# Nanobody edits against an SCP2 domain-containing protein

Target, an SCP2 domain-containing protein: MLLVSVTILQLKNIESKVFAKIEGFLSEELVEKTRAVYAFDVTGDESGKWYLDLKNGSGACGRGDPPVAADATFSMNSSNFFKMFSGSLKPTTAFMTGKMKLSGDMGKAMKLEKLMGKLKSKL

Starting nanobody, numbered sequentially along the chain: EVQLLESGGGLVQPGGSLRLSCAASGRTFSIYLMAWFRQAPGKERELVSEINIYGELEYADSVKGRFTISRDNSKNTLYLQMNSLKPEDTAVYYCNAMTSYGREVYAYWGQGTLVTVSS

The two are predicted to dock like this:
Amino acid sequence: MLLVSVTILQLKNIESKVFAKIEGFLSEELVEKTRAVYAFDVTGDESGKWYLDLKNGSGACGRGDPPVAADATFSMNSSNFFKMFSGSLKPTTAFMTGKMKLSGDMGKAMKLEKLMGKLKSKL
Amino acid sequence: EVQLLESGGGLVQPGGSLRLSCAASGRTFSIYLMAWFRQAPGKERELVSEINIYGELEYADSVKGRFTISRDNSKNTLYLQMNSLKPEDTAVYYCNAMTSYGREVYAYWGQGTLVTVSS
């Protein structure tokens, strides 16, 4: 009982923790380099939609749909979401092996992979 | 729409070399990345190497310095030069391509070619 409860609690906070970290890295410089809006549809115990706006202003992220149309949309479960942002699962590998669904502008989606590499040392 | 056919696998002694080829056929103008994966018995399929449309390369740590990925666009062919082969390199090697059409993104897989490294 206790081990299962701890595992469930760890999964419940993953997306919130990741997006809190991303919020700390938002800047006009990052927006200028990226010029893209991303949507994430994450399933699991804390399922939900999240967005990352690196096209407007100094950037924004949060729960819910983006305020403008997303350039790329990523769908995966919470475990794979964490593995991708922590660096143990490469996003292109996740897509190729069916662990993630991807749609939209592939050039802009590949820019996100590079950004994720910069984040993994901060998790 | 894209068909991938691997060749060049076989039985080789430790320390030997093989060159894998992956011929791509069919029509798509949006291949963003091609890659080699491998799967040993009882293990998950793992990335070996990839090359994207910008020419950027990536290798798994276990093969760095021994394997070289390359692409010949005039022949629509992806290659993997495998040198200094070890028994742990034994696996079925798969070619993969990531493509798009409009906003839809697709992964295409070859049927695989077996590489056996055995003394």

All structures and outcomes here were computed, and none was tested experimentally.

## Round 1: E50->D, S100->L, G102->Y, V105->I

E50->D in CDR2, with S100->L, G102->Y and V105->I in CDR3, was predicted to bind far worse than the starting baseline. Binder E50 had formed a salt bridge with target K90 and a hydrogen bond to T92, while binder V105 rested against target F95, L102 and M106. A shorter aspartate may not reach its partners, but the variant could not be placed reliably.

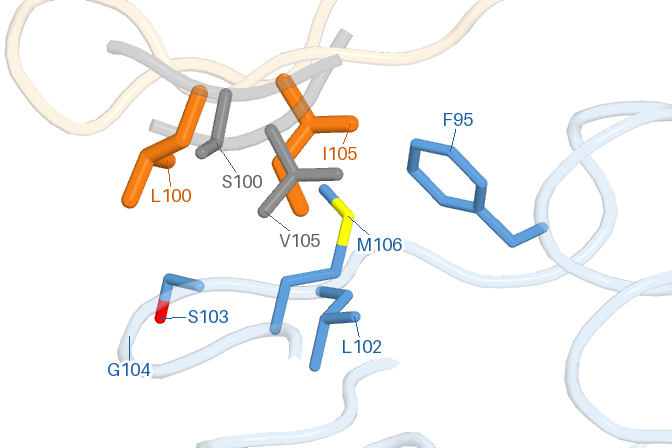
V105->I and S100->L (old side chains gray, new orange) beside target F95, L102, G104 and M106 (blue). Here and below, any dashes link polar atoms that lie close in one sampled model; the text goes by what most predictions agree on, which may be fewer bonds.

## Round 2: E56->F, S100->N

Predicted binding was worse with E56->F and S100->N. Binder N100 made fuller contact with target M106, but phenylalanine in CDR2 gave up the salt bridge to target K114 and found no steady partner. The lost charge pair probably outweighed the gain.

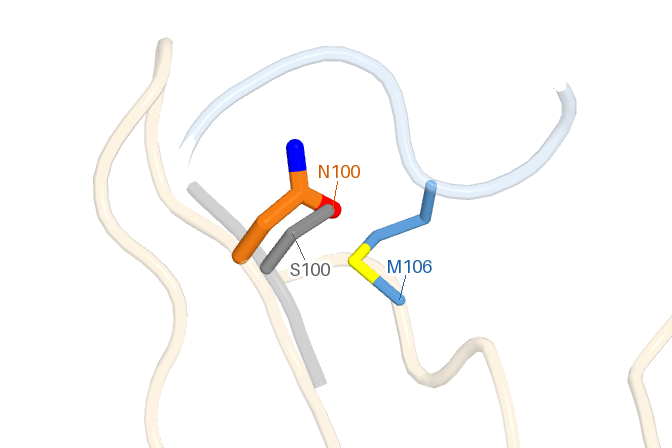
S100->N beside target M106.

## Round 3: G102->L, Y106->S

The CDR3 pair G102->L and Y106->S was predicted to bind worse. Both positions had only grazed the target, yet binder R103 lost its hydrogen bond to the target A70 backbone, suggesting a change in loop shape.

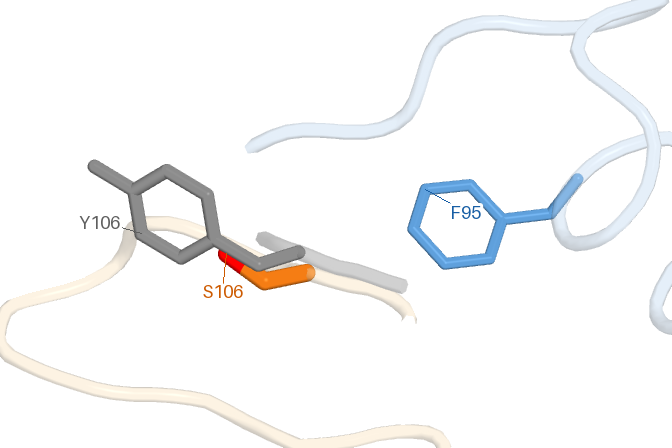
Y106->S beside target F95.

## Round 4: L33->V, S100->T

With L33->V and S100->T, the nanobody was predicted to bind far worse. L33 in CDR1 had leaned on target T92, which a shorter valine might fail to cover. No reliable complex emerged to confirm this.

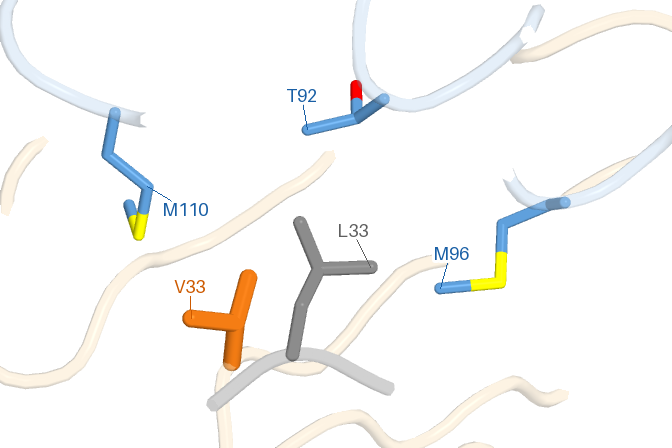
L33->V near target T92, M96 and M110.

## Round 5: Y32->W, Y106->W

The variant with Y32->W and Y106->W was predicted to bind better and became the baseline. In CDR1, W32 kept the contacts with target M106 and M110 and added G107, whereas binder W106 still only brushed target F95. Binder E50 also no longer sat near the like-charged target E113. Broader ring coverage and less repulsion may both have helped.

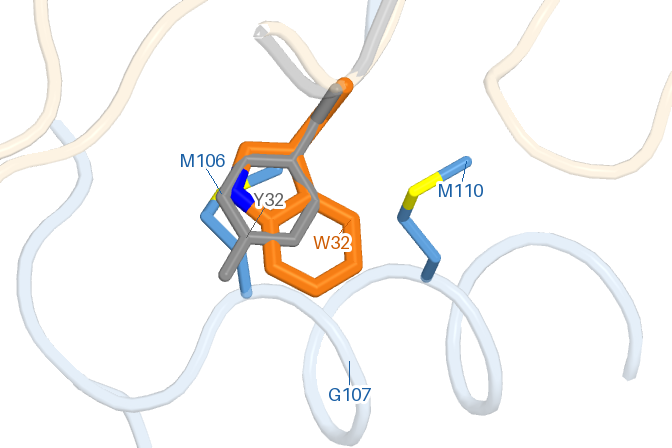
Y32->W beside target M106, G107 and M110.

## Round 6: L33->Q, R103->Y

L33->Q with R103->Y made predicted binding far worse. Binder Q33 hydrogen-bonded to target T92, but binder E50 lost its own bond there. In CDR3, Y103 kept the backbone pairing with target G104 without arginine's bond to target A70. The added polar contact apparently did not repay these losses.

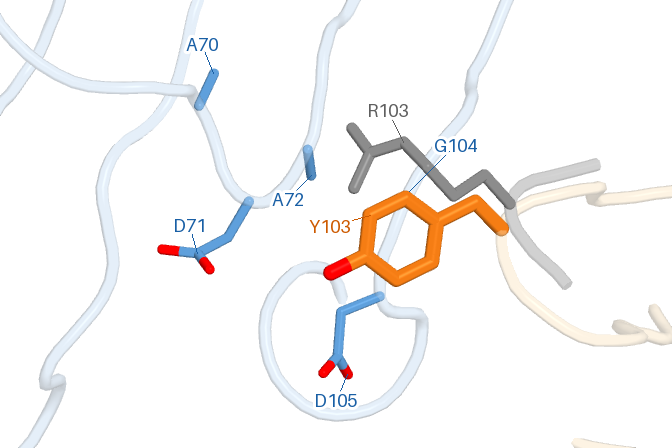
R103->Y near target A70, D71 and G104.

## Round 7: L33->G, N96->D

Combining L33->G and N96->D gave far worse predicted binding. Glycine removed the packing against target T92 and M96, and binder W32 lost target M110. In CDR3, D96 still met target M96, probably an unfavorable place for a charge.

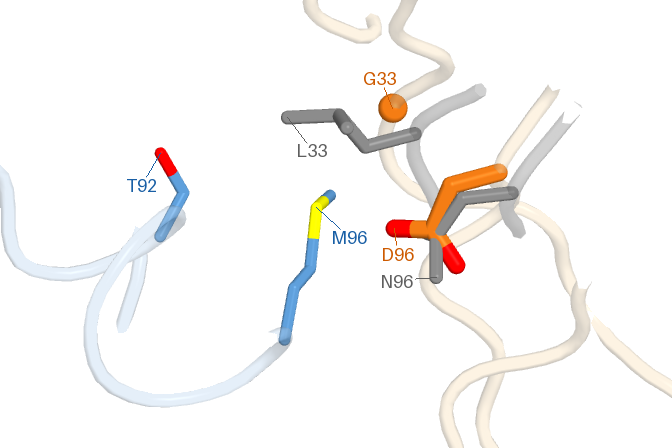
L33->G and N96->D beside target T92 and M96.

## Round 8: L33->P, N52->G, R103->K, V105->P

The design carrying L33->P, N52->G, R103->K and V105->P was predicted to bind far worse. Each replaced residue had touched the target, including binder N52 at target M110. Prolines restrict the backbone and may have distorted CDR1 and CDR3, although the modelled arrangement was too uncertain to tell.

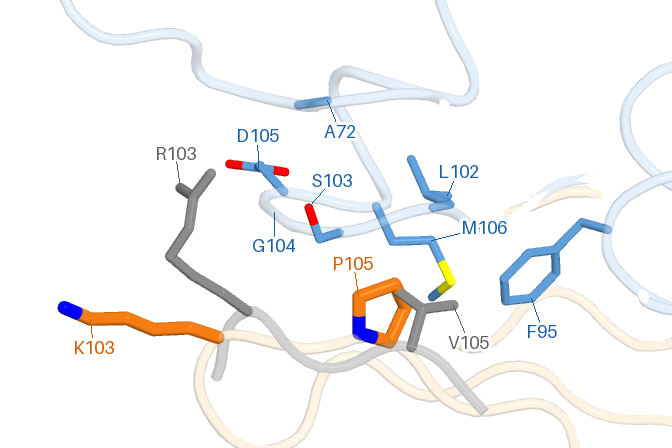
V105->P and R103->K near target F95, L102, G104 and M106.

## Round 9: N52->T, R103->F

N52->T plus R103->F was predicted to bind worse. Binder T52 retained target M110, while binder L33 and A35 lost target M96. Like tyrosine, binder F103 preserved the backbone bond with target G104 but not the bond to A70, suggesting that arginine's long, hydrogen-donating side chain mattered.

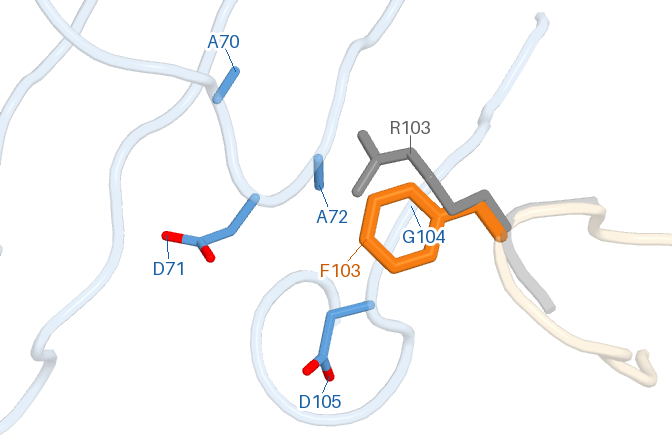
R103->F near target A70, D71 and G104.

## Round 10: L33->Y, E58->D, M98->Y, S100->L

Far worse binding was predicted for L33->Y, E58->D, M98->Y and S100->L together. Binder L33 and M98 had both met target T92, and binder E58 had paired with target K90. Crowding by tyrosines and a shortened acid were plausible causes, but no dependable structure was obtained.

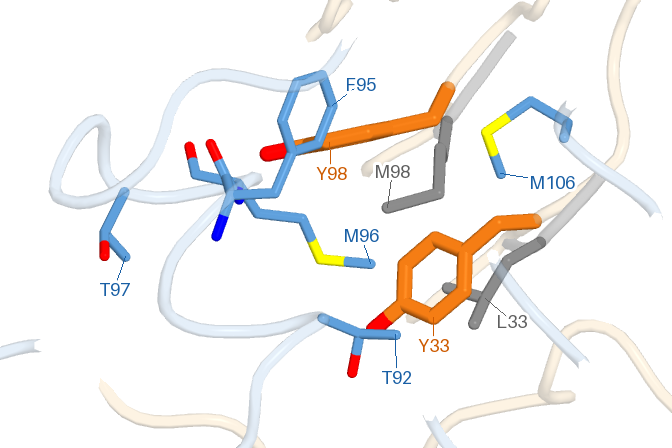
M98->Y and L33->Y, laid onto the baseline's pose, near target T92, F95, M96 and M106.

## Round 11: A35->H, Y54->F

A35->H in CDR1 and Y54->F in CDR2 worsened predicted binding. Binder H35 stayed against target M96, but binder F54 lost target M110. Binder E50 and E58 stopped packing against target K90, and E50 again approached target E113. The interface seemed to shift, without enough compensation from gains such as a salt bridge between framework E44 and target K99.

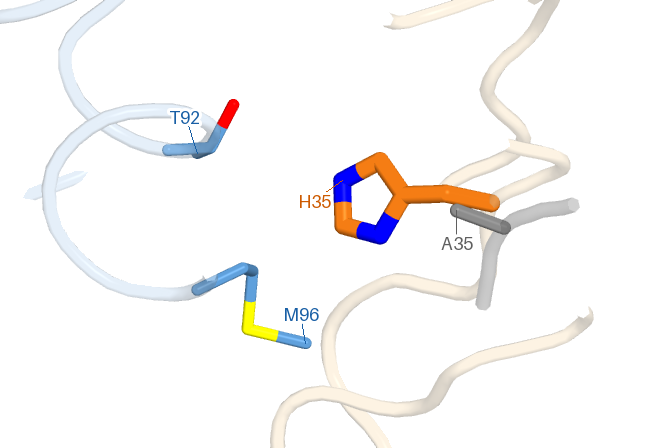
A35->H beside target T92 and M96.

## Round 12: L33->Y, V105->Y

The pair L33->Y and V105->Y was predicted to bind far worse. Both tyrosines kept the earlier contacts, and binder Y105 added hydrogen bonds to the target backbone at G104 and M106. However, binder W32, A35 and E50 lost packing against target G107, M96 and K90, respectively. The larger rings may have displaced the surrounding interface.

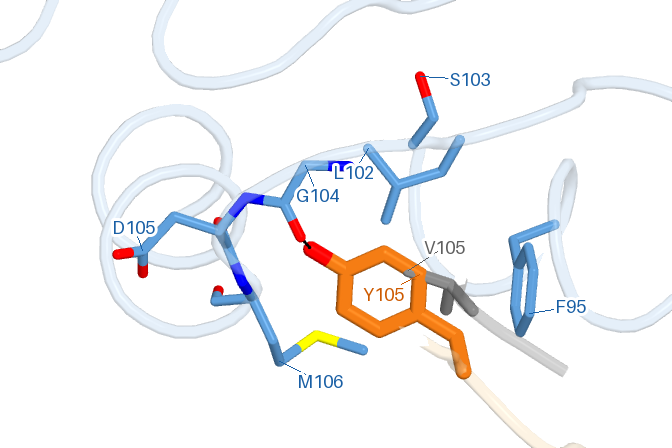
V105->Y beside target F95, L102, G104 and M106.

## Round 13: L33->F, N52->T

Predicted binding was far worse after L33->F and N52->T. Binder F33 still met target T92 and M96, but binder T52 and W32 lost target M110, and framework F37 lost target T93. Because N52->T had accompanied a smaller setback in round 9, bulk at position 33 was the likelier cause.

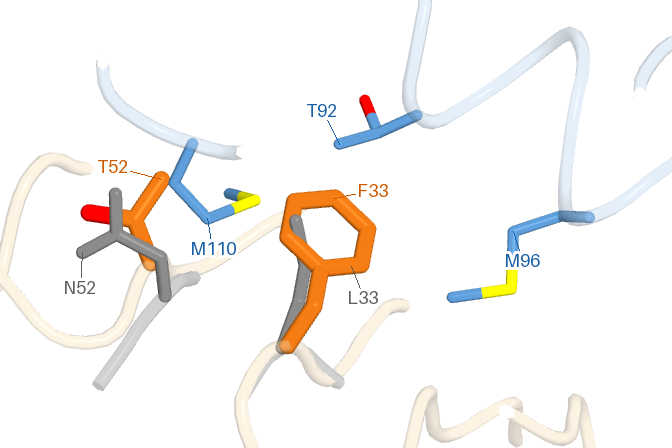
L33->F and N52->T near target T92, M96 and M110.

## Round 14: W32->Y, M34->L, N96->S, M98->L

With W32->Y, M34->L, N96->S and M98->L, the design was predicted to bind better and replaced the baseline. Binder L98 added target M96 to its contacts with T92, F95 and M106. The smaller binder S96 largely withdrew from target M96, which gained packing from binder A107 and a backbone hydrogen bond from framework W109. Binder E44 formed a salt bridge with target K99.

The restored binder Y32 gave up target G107, binder E50 lost its bond to target T92, and binder L34 made no steady contact. Repacking around target M96 may have outweighed the losses, but no edit was isolated.

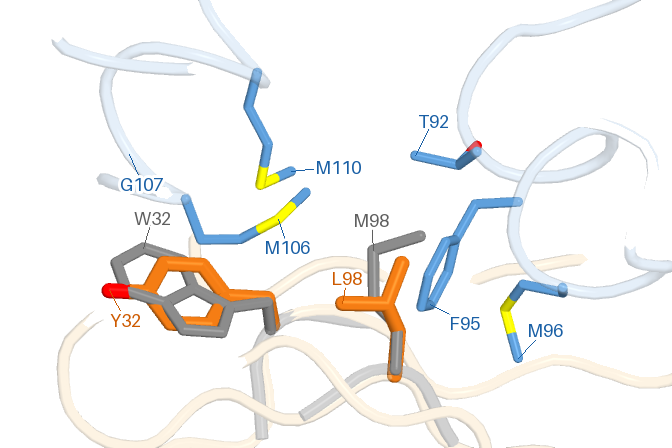
M98->L and W32->Y near target T92, F95, M96, M106 and M110.

## Round 15: S100->P, V105->R

S100->P with V105->R was predicted to bind worse. Binder P100 gained a backbone hydrogen bond with target G107 and contact with M110, but binder R105 left target F95, L102 and M106. A charged side chain probably suited that nonpolar patch poorly. Binder R103 also lost its bond to target A70.

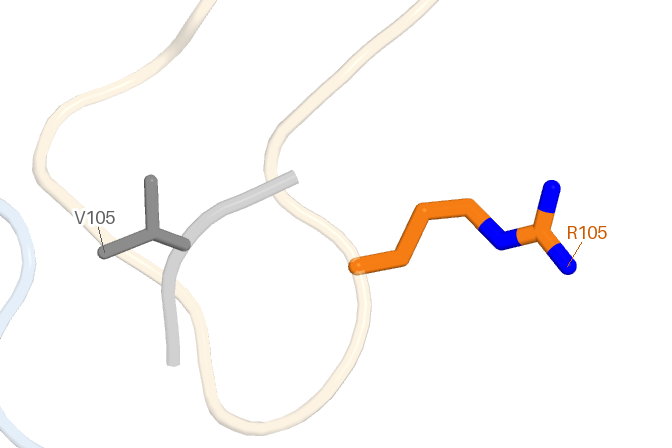
V105->R, with the old binder laid onto the new pose and no target residue near enough to draw.

## Round 16: F29->D, L33->I

Better binding was predicted for F29->D and L33->I, and both CDR1 edits entered the baseline. Position 29 had no steady target contact before or after. Binder I33 remained on target T92, and framework F37 gained target T97. Isoleucine retains leucine's size and hydrophobicity with different branching, which may have refined the fit, though the contacts explained little.

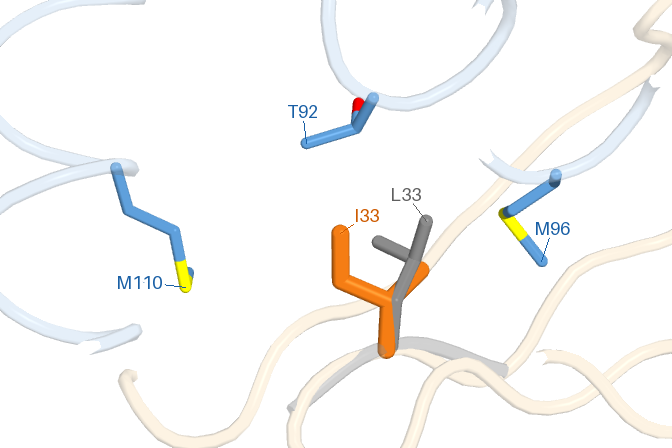
L33->I near target T92, M96 and M110.

## Round 17: L98->E, S100->L, R103->A, V105->I

The CDR3 edits L98->E, S100->L, R103->A and V105->I left predicted binding far worse. Glutamate put a charge where leucine had met target F95, M96 and M106, and alanine removed the side chain that reached target A70. Either could have been costly, but there was no trustworthy complex to inspect.

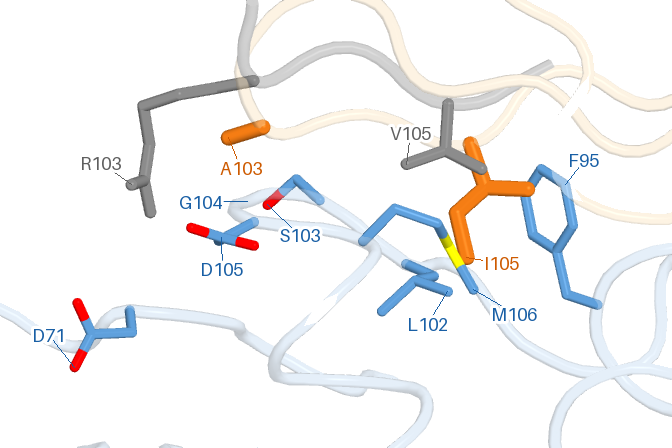
R103->A and V105->I, laid onto the baseline's pose, near target D71, F95, G104 and M106.

## Round 18: E50->Y, S96->I, L98->M, S100->T

Together, E50->Y, S96->I, L98->M and S100->T gave a design predicted to bind far worse. Binder Y50 hydrogen-bonded to target E113 and touched T92 and M110, but forfeited the salt bridge with target K90. Binder I33 moved off target T92, and binder N52 and Y54 lost target M110. Lost charge pairing and crowding may have outweighed the relief of repulsion.

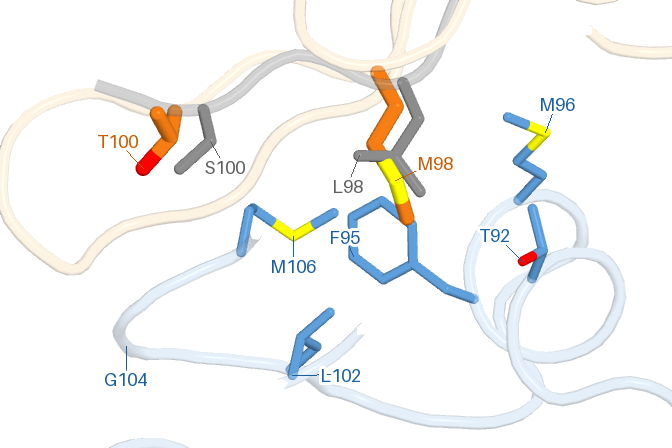
L98->M and S100->T near target T92, F95, M96 and M106.

## Final design: F29->D, L33->I, M34->L, N96->S, M98->L, Y106->W

The round 16 design was the best overall and was predicted to bind far better than the start, with a confidently modelled interface.

Final sequence: EVQLLESGGGLVQPGGSLRLSCAASGRTDSIYILAWFRQAPGKERELVSEINIYGELEYADSVKGRFTISRDNSKNTLYLQMNSLKPEDTAVYYCSALTSYGREVWAYWGQGTLVTVSS

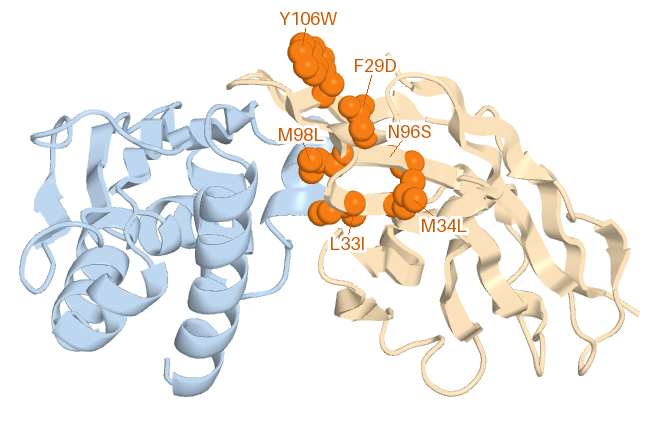
The final complex, with the target pale blue, the binder pale orange and side chains that differ from the start as orange spheres.

Because edits always came in groups, preferences at single positions remained inferences. The predictions favored compact hydrophobic side chains against target T92, F95, M96, L102 and M106: isoleucine or leucine at binder position 33, leucine at 98 and valine at 105. A small residue at binder position 96 accompanied them, with framework F37 and W109 against target M96. An aromatic residue at binder position 32 covered target M106 and M110.

Around this core, the predictions favored glutamates at binder positions 44, 50, 56 and 58, facing target K99, K90 and K114, and arginine at binder position 103 to reach the target A70 backbone. They disfavored smaller, polar or aromatic residues at binder position 33, charges or large rings at 98 and 105, and edits that bought a local contact at the expense of the surrounding packing or salt bridges.